# Reading the interface of a minibinder and a VOC domain protein

The target is a VOC domain-containing protein from Bacillales, possibly a single domain of it, with this sequence: MKTPIQNRIHTIFIHVSDLKASAHWYADLLGQEVDLDDVTRPVHTIPVADYTSLTLDAGPEGEHKDIVPARFPIFNFHADDIHEAHGYVEGIGIEVVQPITSFDDFSFFTVKDPDGHLIMICTG

The starting binder is a helical miniprotein of 91 residues: PLSPPETFAAFAVIAEEYARTRDSDALLDALLDVFDRAGLPDERATRRLVEKLENVARVGDEKGDSDEELAVHLEFTRRMGYLSLLRKAAQ

Computed backbone of the complex, before any changes:
Amino acid sequence: MKTPIQNRIHTIFIHVSDLKASAHWYADLLGQEVDLDDVTRPVHTIPVADYTSLTLDAGPEGEHKDIVPARFPIFNFHADDIHEAHGYVEGIGIEVVQPITSFDDFSFFTVKDPDGHLIMICTG
Amino acid sequence: PLSPPETFAAFAVIAEEYARTRDSDALLDALLDVFDRAGLPDERATRRLVEKLENVARVGDEKGDSDEELAVHLEFTRRMGYLSLLRKAAQ
Repeated sequence: MKTPIQNRIHTIFIHVSDLKASAHWYADLLGQEVDLDDVTRPVHTIPVADYTSLTLDAGPEGEHKDIVPARFPIFNFHADDIHEAHGYVEGIGIEVVQPITSFDDFSFFTVKDPDGHLIMICTG
Repeated sequence: PLSPPETFAAFAVIAEEYARTRDSDALLDALLDVFDRAGLPDERATRRLVEKLENVARVGDEKGDSDEELAVHLEFTRRMGYLSLLRKAAQ
């Protein structure tokens, strides 16, 4: 059956309290450069694939946002080699909050972003 | 047999109990029961899951995680193990 809705995620929105700090953190995680002078409220968009981006959303200047992270990861980033990815994040000072755990069909670990969002890195 | 929602509810209880007691034998018994009632008995995989959960707890203790934080990581790990078993059963 054909649908007019494309089977791809266009944007993942991440609510953040400090837009510049979060933009820097995600740029480090993904190995991207960021010019923090270009990072201004209300939002900053990070490309992650041809048709998919992360939009960090701090809201307009002067707005206070109560951020309540989901209890569990709601999406993940992929790595071909879980041990290389783990070494990378530790090497740049990102705390691993859940260690590498391997199942028959995938492995994963979890880190925490500046607002407490759980970010899963996985294989498979 | 347990439905997926009932199985997830049971995992939450198991996570909270283990985070409080650190009783690996009770953890194993509870997981064996839940997987059996869910129609997915696999003693070897369940023992391996307990080992993974023990490692998660060890790391959480080293980092100074609260019992609540640890319970989250334990529950997510068990959910991922359950998902892996469901995918194997569907093949």

The site has an aromatic patch, made of target Phe103, Phe106 and Phe108, with Met120 alongside. Around it lie target loops carrying Arg71 to Pro73, Glu95 to Ile100, and the acidic pair Asp104 and Asp105. Binder helix 3 follows the target from Glu95 to Phe103, while helix 4 crosses the patch between target Arg71 and the acidic pair.

All structures and binding outcomes here come from computational prediction, and none from laboratory measurement. Each step edits the best design so far, called the reference, and is judged against it.

## Helix 4, from the arginine loop to the aromatic patch

If we introduce Val72Glu, what we see is looser predicted binding. Binder Val72 rests against target Arg71 and Phe72. The glutamate forms a salt bridge with that arginine but gives up the phenylalanine, and binder His73 loses its contact with target Val97. The new charge pair apparently does not repay the lost packing, so the starting design remains the reference.

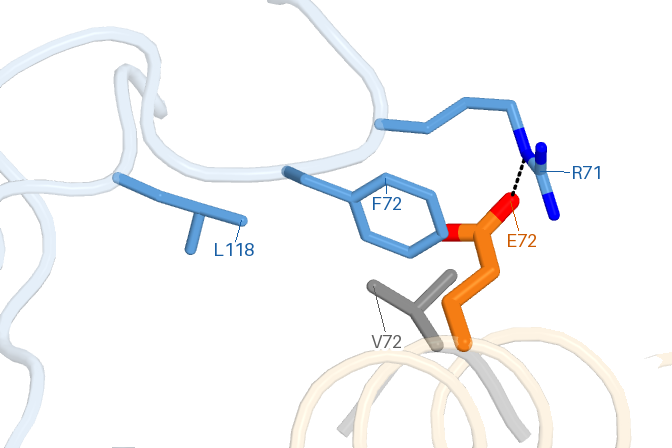
Val72Glu is shown with the old side chain in gray, the new one in orange, and target Arg71, Phe72 and Leu118 in blue. Here and below, any dashes link polar atoms that lie close in one sampled model; the text goes by what most predictions agree on, which may be fewer bonds.

Basically, Met80Gly pushes predicted binding sharply downward. Binder Met80 lies against target Phe103, Phe106 and Phe108, a natural setting for a flexible, nonpolar side chain. With glycine, the binder cannot be placed reliably, so there are no new contacts to read. Removing the side chain probably empties the center of the interface and may also loosen the helix. The reference keeps Met80.

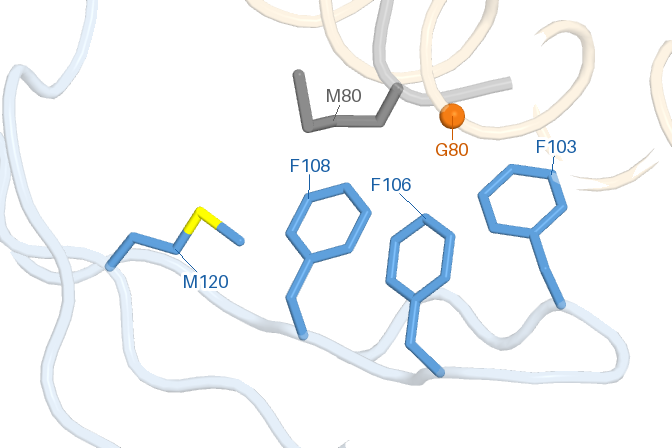
Met80Gly is shown with target Phe103, Phe106, Phe108 and Met120.

## Helices 3 and 4, and positions off the contact surface

Looking at Lys52Leu + Val72Glu + Arg78Met, the predicted binding verdict is strongly favorable. Binder Leu52 keeps the lysine's packing against target Thr101 and Phe103 but drops its hydrogen bond to the backbone of target Ser102. Binder Glu72 pairs with target Arg71, which now also has the like charge of binder Arg79 nearby. Binder position 78 makes no lasting target contact before or after.

Leucine plausibly suits the aromatic surface better than a charged lysine does. Since Val72Glu alone was unfavorable, the gain likely comes from the other edits or from the combination, but this step cannot separate them. All three enter the reference.

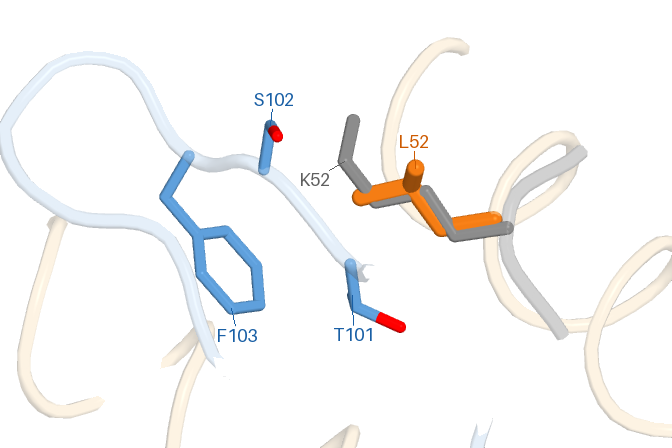
Lys52Leu is shown with target Thr101, Ser102 and Phe103.

I'd call Thr7Val + Val59Phe a predicted winner for binding the target. On helix 3, binder Val59 reaches only target Pro99, whereas phenylalanine extends along target Val96, Val97, Gln98 and Pro99. Binder position 7, in helix 1, has no persistent target contact in either form. The ring's broader coverage is the likelier explanation, though neither edit is tested alone. Both are carried forward.

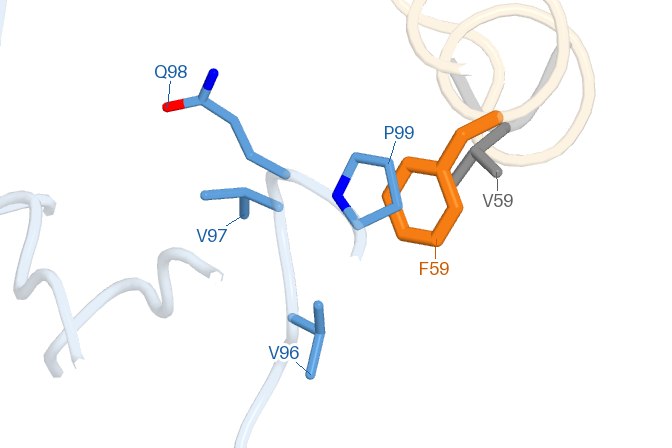
Val59Phe is shown with target Val96, Val97, Gln98 and Pro99.

With Tyr82Arg applied, binding to the target is predicted to be enhanced. Neither side chain at this helix 4 position engages the target consistently, and binder Arg87 even loses its packing against target Phe106. The contacts do not explain the improvement. Arg82 joins the reference.

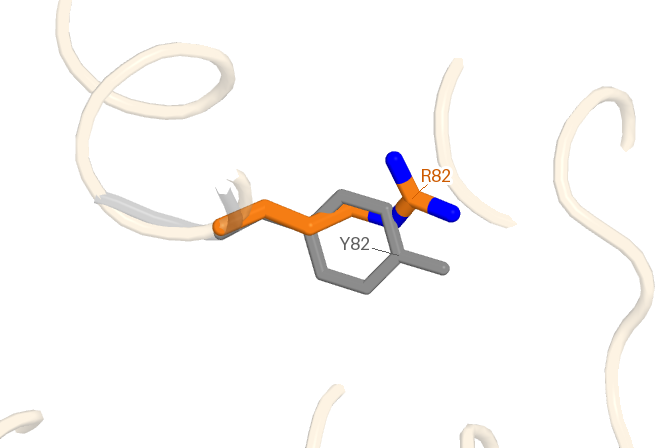
Tyr82Arg is shown with no target residue near enough to draw.

## The target's Glu95 to Ile100 loop and the aromatic patch

If we introduce Asn55Thr + His73Ile, predicted binding holds roughly steady. Binder Asn55, on helix 3, only grazes target Pro99 and Ile100, and threonine makes no regular contact. Binder His73, on helix 4, packs against target Val97 and Gln98 and has a backbone hydrogen bond to the latter; isoleucine keeps only the Gln98 packing. Binder Phe59 also loses target Gln98, while binder Arg48 gains a hydrogen bond to the backbone of target Ser102. These changes may be minor or may cancel, and the reference is unchanged.

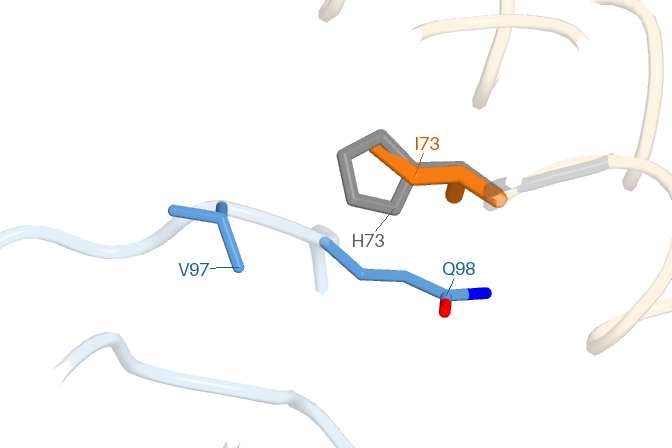
His73Ile is shown with target Val97 and Gln98.

Basically, Lys63Gly + Met80Phe pushes modelled binding downward. Glycine removes helix 3's salt bridge to target Glu95, along with the lysine's packing against target Val97. Binder Phe80 still meets target Phe103 and Phe106 but trades Phe108 for Met120, and binder Ser84 loses its hydrogen bond to target Asp105. Either the missing lysine or the rigid ring could be responsible. Neither edit is kept.

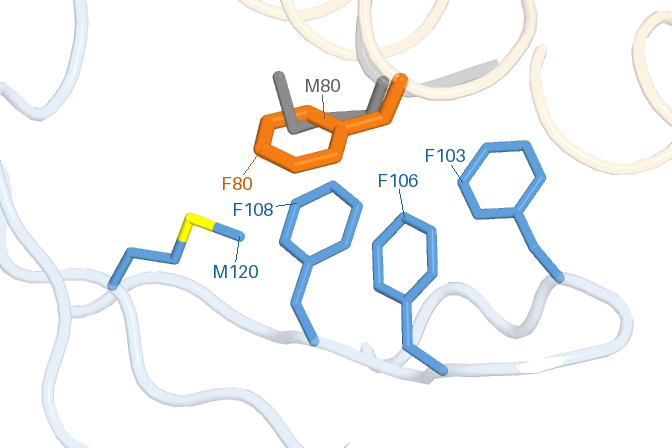
Met80Phe is shown with target Phe103, Phe106, Phe108 and Met120.

Looking at Met80Trp, the computed binding verdict is unfavorable. Tryptophan retains methionine's partners, target Phe103, Phe106 and Phe108, and adds target Met120. Touching more residues does not guarantee a better fit: the patch may accommodate a chain that bends among its rings more easily than a broad, stiff indole. Met80 stays in the reference.

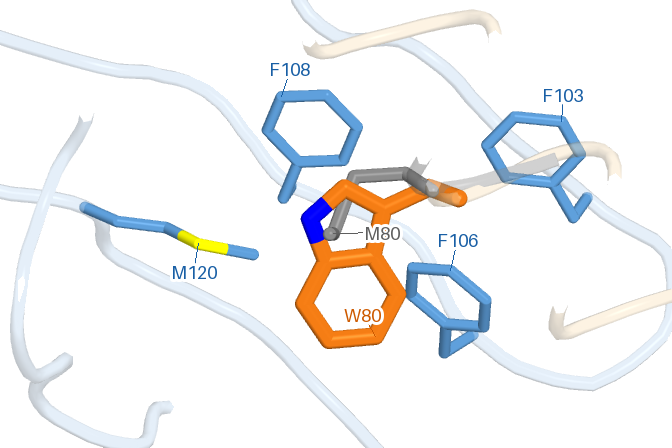
Met80Trp is shown with target Phe103, Phe106, Phe108 and Met120.

## The polar rim and the packing beside it

I'd call Ser84Ala about neutral for predicted binding. On helix 4, binder Ser84 touches target Phe103 and hydrogen-bonds to target Asp105, and alanine preserves only the packing. That bond seems to add little, perhaps because water can satisfy both partners just as well. The reference retains serine.

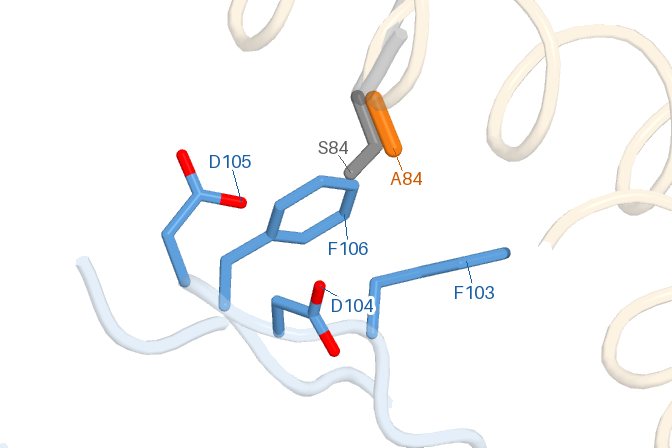
Ser84Ala is shown with target Phe103, Asp104, Asp105 and Phe106.

With Leu49Val + Phe59Leu + Lys63Leu applied, binding is expected to be reduced. All three sit on binder helix 3. Val49 only brushes target Phe103, which the longer leucine packed against. Binder Leu59 reaches the same target residues as phenylalanine with a smaller side chain, and binder Leu63 keeps target Val97 but cannot pair with target Glu95. Thinner packing and the lost salt bridge could each contribute, and the edits are dropped.

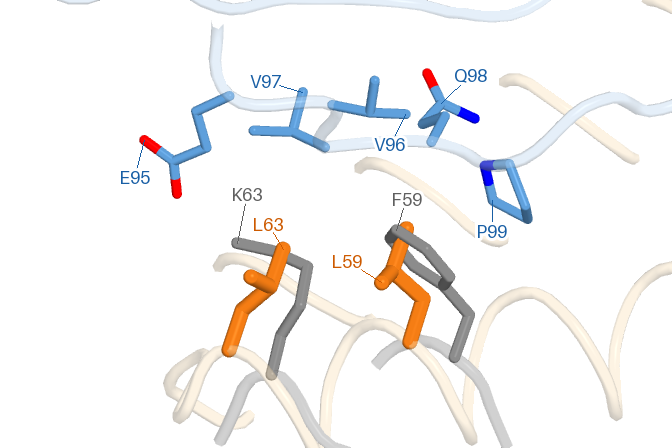
Phe59Leu + Lys63Leu is shown with the target stretch from Glu95 to Pro99.

If we introduce Glu75Asp, we see much the same predicted binding. The shorter acid on helix 4 still forms a salt bridge with target Arg71 and rests against target Phe72, which suggests that either length serves here. The reference keeps Glu75.

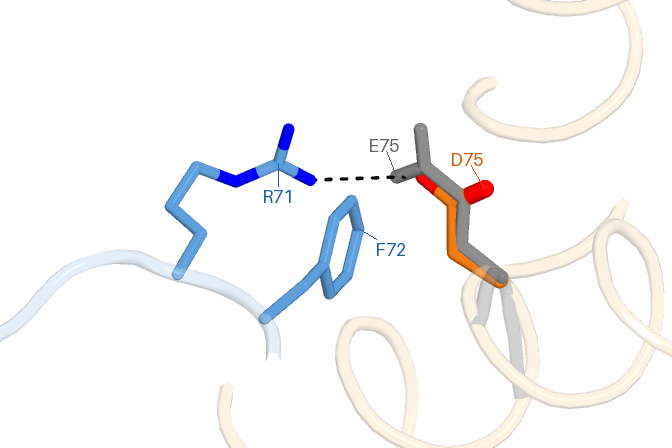
Glu75Asp is shown with target Arg71 and Phe72.

Basically, Val56Phe + Met80Val sends predicted binding steeply downward. On helix 3, binder Phe56 adds target Gln98 and Thr101 to valine's contact with Pro99. Binder His73 exchanges its backbone hydrogen bond to target Gln98 for another hydrogen bond to that residue. Binder Val80 keeps target Phe103 and Phe106 but no longer reaches Phe108. An underfilled patch would agree with the other Met80 replacements, although crowding by the new ring is also possible. Both edits are discarded.

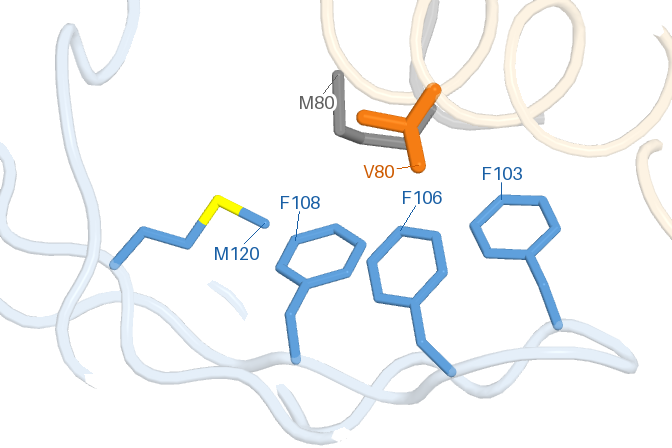
Met80Val is shown with target Phe103, Phe106, Phe108 and Met120.

Looking at His73Glu, the modelled binding verdict is roughly neutral. Glutamate still lies against target Gln98 but loses the backbone hydrogen bond and the contact with target Val97. Binder Lys63 swaps its salt bridge with target Glu95 for a hydrogen bond to the backbone of target Val97, and binder Arg48 bonds to the backbone of target Ser102. Together with the isoleucine variant, this suggests a tolerant position. The reference keeps histidine.

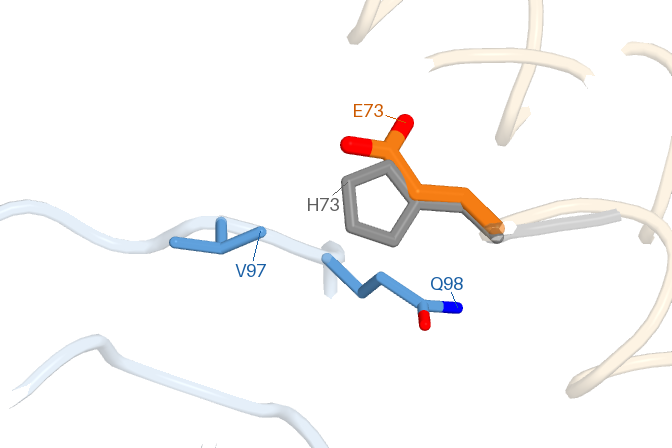
His73Glu is shown with target Val97 and Gln98.

I'd call Ser84Phe + Lys88Leu essentially neutral for computed binding. Binder Phe84 loses serine's hydrogen bond but spreads over target Phe103, Asp104 and Asp105. Near the end of helix 4, binder Leu88 gives up lysine's salt bridge to target Asp104 and finds no regular partner. Added packing may offset the polar losses, or those bonds may be worth little. Neither edit is adopted.

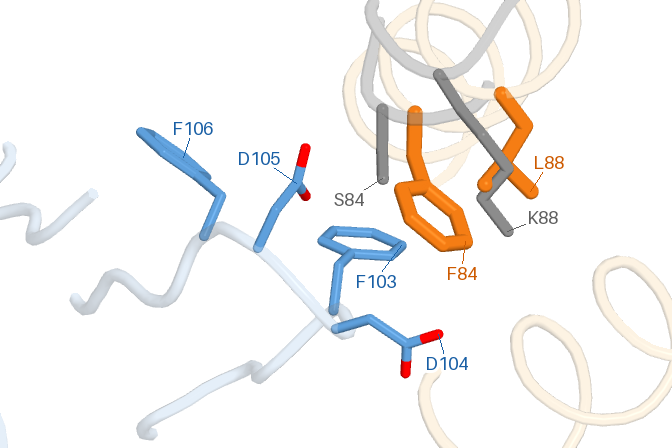
Ser84Phe + Lys88Leu is shown with target Phe103, Asp104, Asp105 and Phe106.

## Around the target's Thr101 strand and the charged loops

With Val56Tyr + Lys63Tyr + Thr77Tyr applied, predicted binding is greatly reduced. In the reference, binder Val56 meets target Pro99, and binder Lys63 meets target Glu95 and Val97. Binder Thr77, on helix 4, lightly skims target Gln98, Thr101, Phe103 and Phe108. The edited binder has no dependable placement, so its contacts cannot tell us why. The bulky rings may simply lack room, and the reference stands.

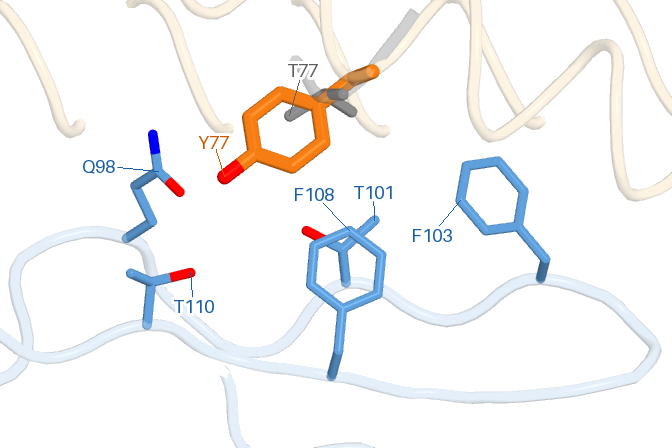
Thr77Tyr is shown with target Gln98, Thr101, Phe103, Phe108 and Thr110.

If we introduce Glu75Asp + Thr77Glu + Ser84Ile, what we see is far looser predicted binding. Binder Asp75 keeps its salt bridge to target Arg71 but loses target Phe72, and binder Ile84 keeps target Phe103 without the bond to Asp105. Binder Glu77 packs against and hydrogen-bonds to target Thr101, while binder Arg48 bonds to the backbone of target Ser102.

Glu75Asp alone was about neutral, as were other replacements of Ser84, so suspicion falls on Thr77Glu. Burying a charge beside aromatic rings could cost more than a hydrogen bond returns, though that edit is not isolated. None of the three is kept.

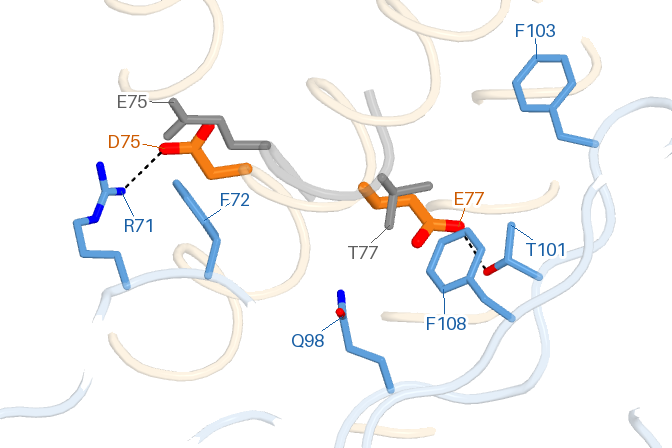
Thr77Glu + Glu75Asp is shown with target Arg71, Phe72, Gln98, Thr101, Phe103 and Phe108.

Basically, Arg48Tyr + Arg79Tyr + Arg87Lys moves expected binding downward. On helix 3, binder Tyr48 gains a hydrogen bond to the backbone of target Ser102, where arginine had no stable contact. On helix 4, Tyr79 keeps target Phe72 and removes the like charge near target Arg71, while Lys87 preserves the salt bridge to target Asp105. Binder Ser84 loses its bond to that aspartate, but this loss was tolerated earlier. The contacts leave the decline unexplained, and the edits are set aside.

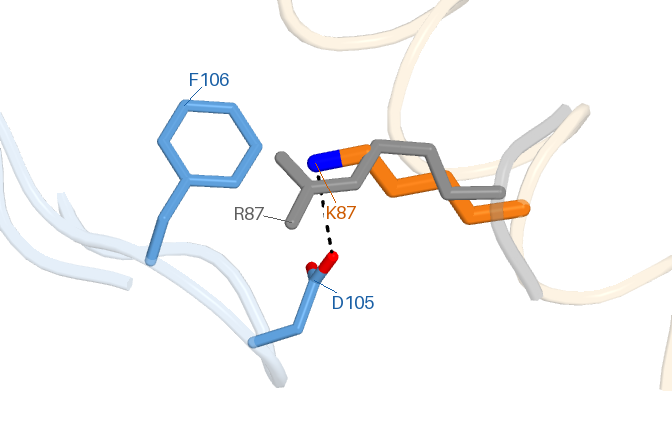
Arg87Lys is shown with target Asp105 and Phe106.

## The interface as a whole

The best design carries Thr7Val + Lys52Leu + Val59Phe + Val72Glu + Arg78Met + Tyr82Arg. It is predicted to bind far better than the start, and its interface is modelled with confidence.

Its sequence is: PLSPPEVFAAFAVIAEEYARTRDSDALLDALLDVFDRAGLPDERATRRLVELLENVARFGDEKGDSDEELAEHLEFTMRMGRLSLLRKAAQ

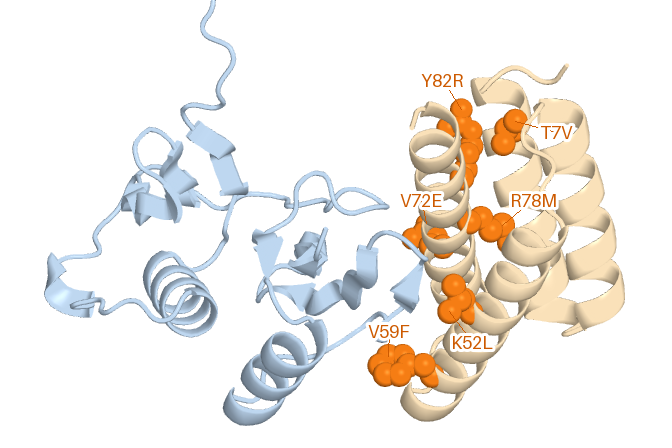
The whole complex is shown with the target in pale blue, the binder in pale orange, and side chains that differ from the start as orange spheres.

The predictions favor well-fitted nonpolar side chains over the target's aromatic patch. The clearest case is binder Met80, where every design with a smaller or an aromatic replacement fares worse. Binder Leu49 and Leu52 cover target Phe103, and binder Phe76, never edited, spans target Phe72, Pro73, Phe108 and Met120. Along the target's Glu95 to Pro99 stretch, the favored binder has a compact Val56, a broad aromatic Phe59 and a positive Lys63, although the evidence for each comes from combined edits.

At the rim, the favored design sets binder acids at 72 and 75 against target Arg71, and binder bases at 87 and 88 against target Asp105 and Asp104. Binder positions 73, 75, 84 and 88 accept some substitution with little predicted change. The predictions argue against shrinking or enlarging binder Met80 and, less certainly, against large rings at binder position 56 or bulk and charge at 77. They also caution against trading close packing for a new salt bridge or hydrogen bond.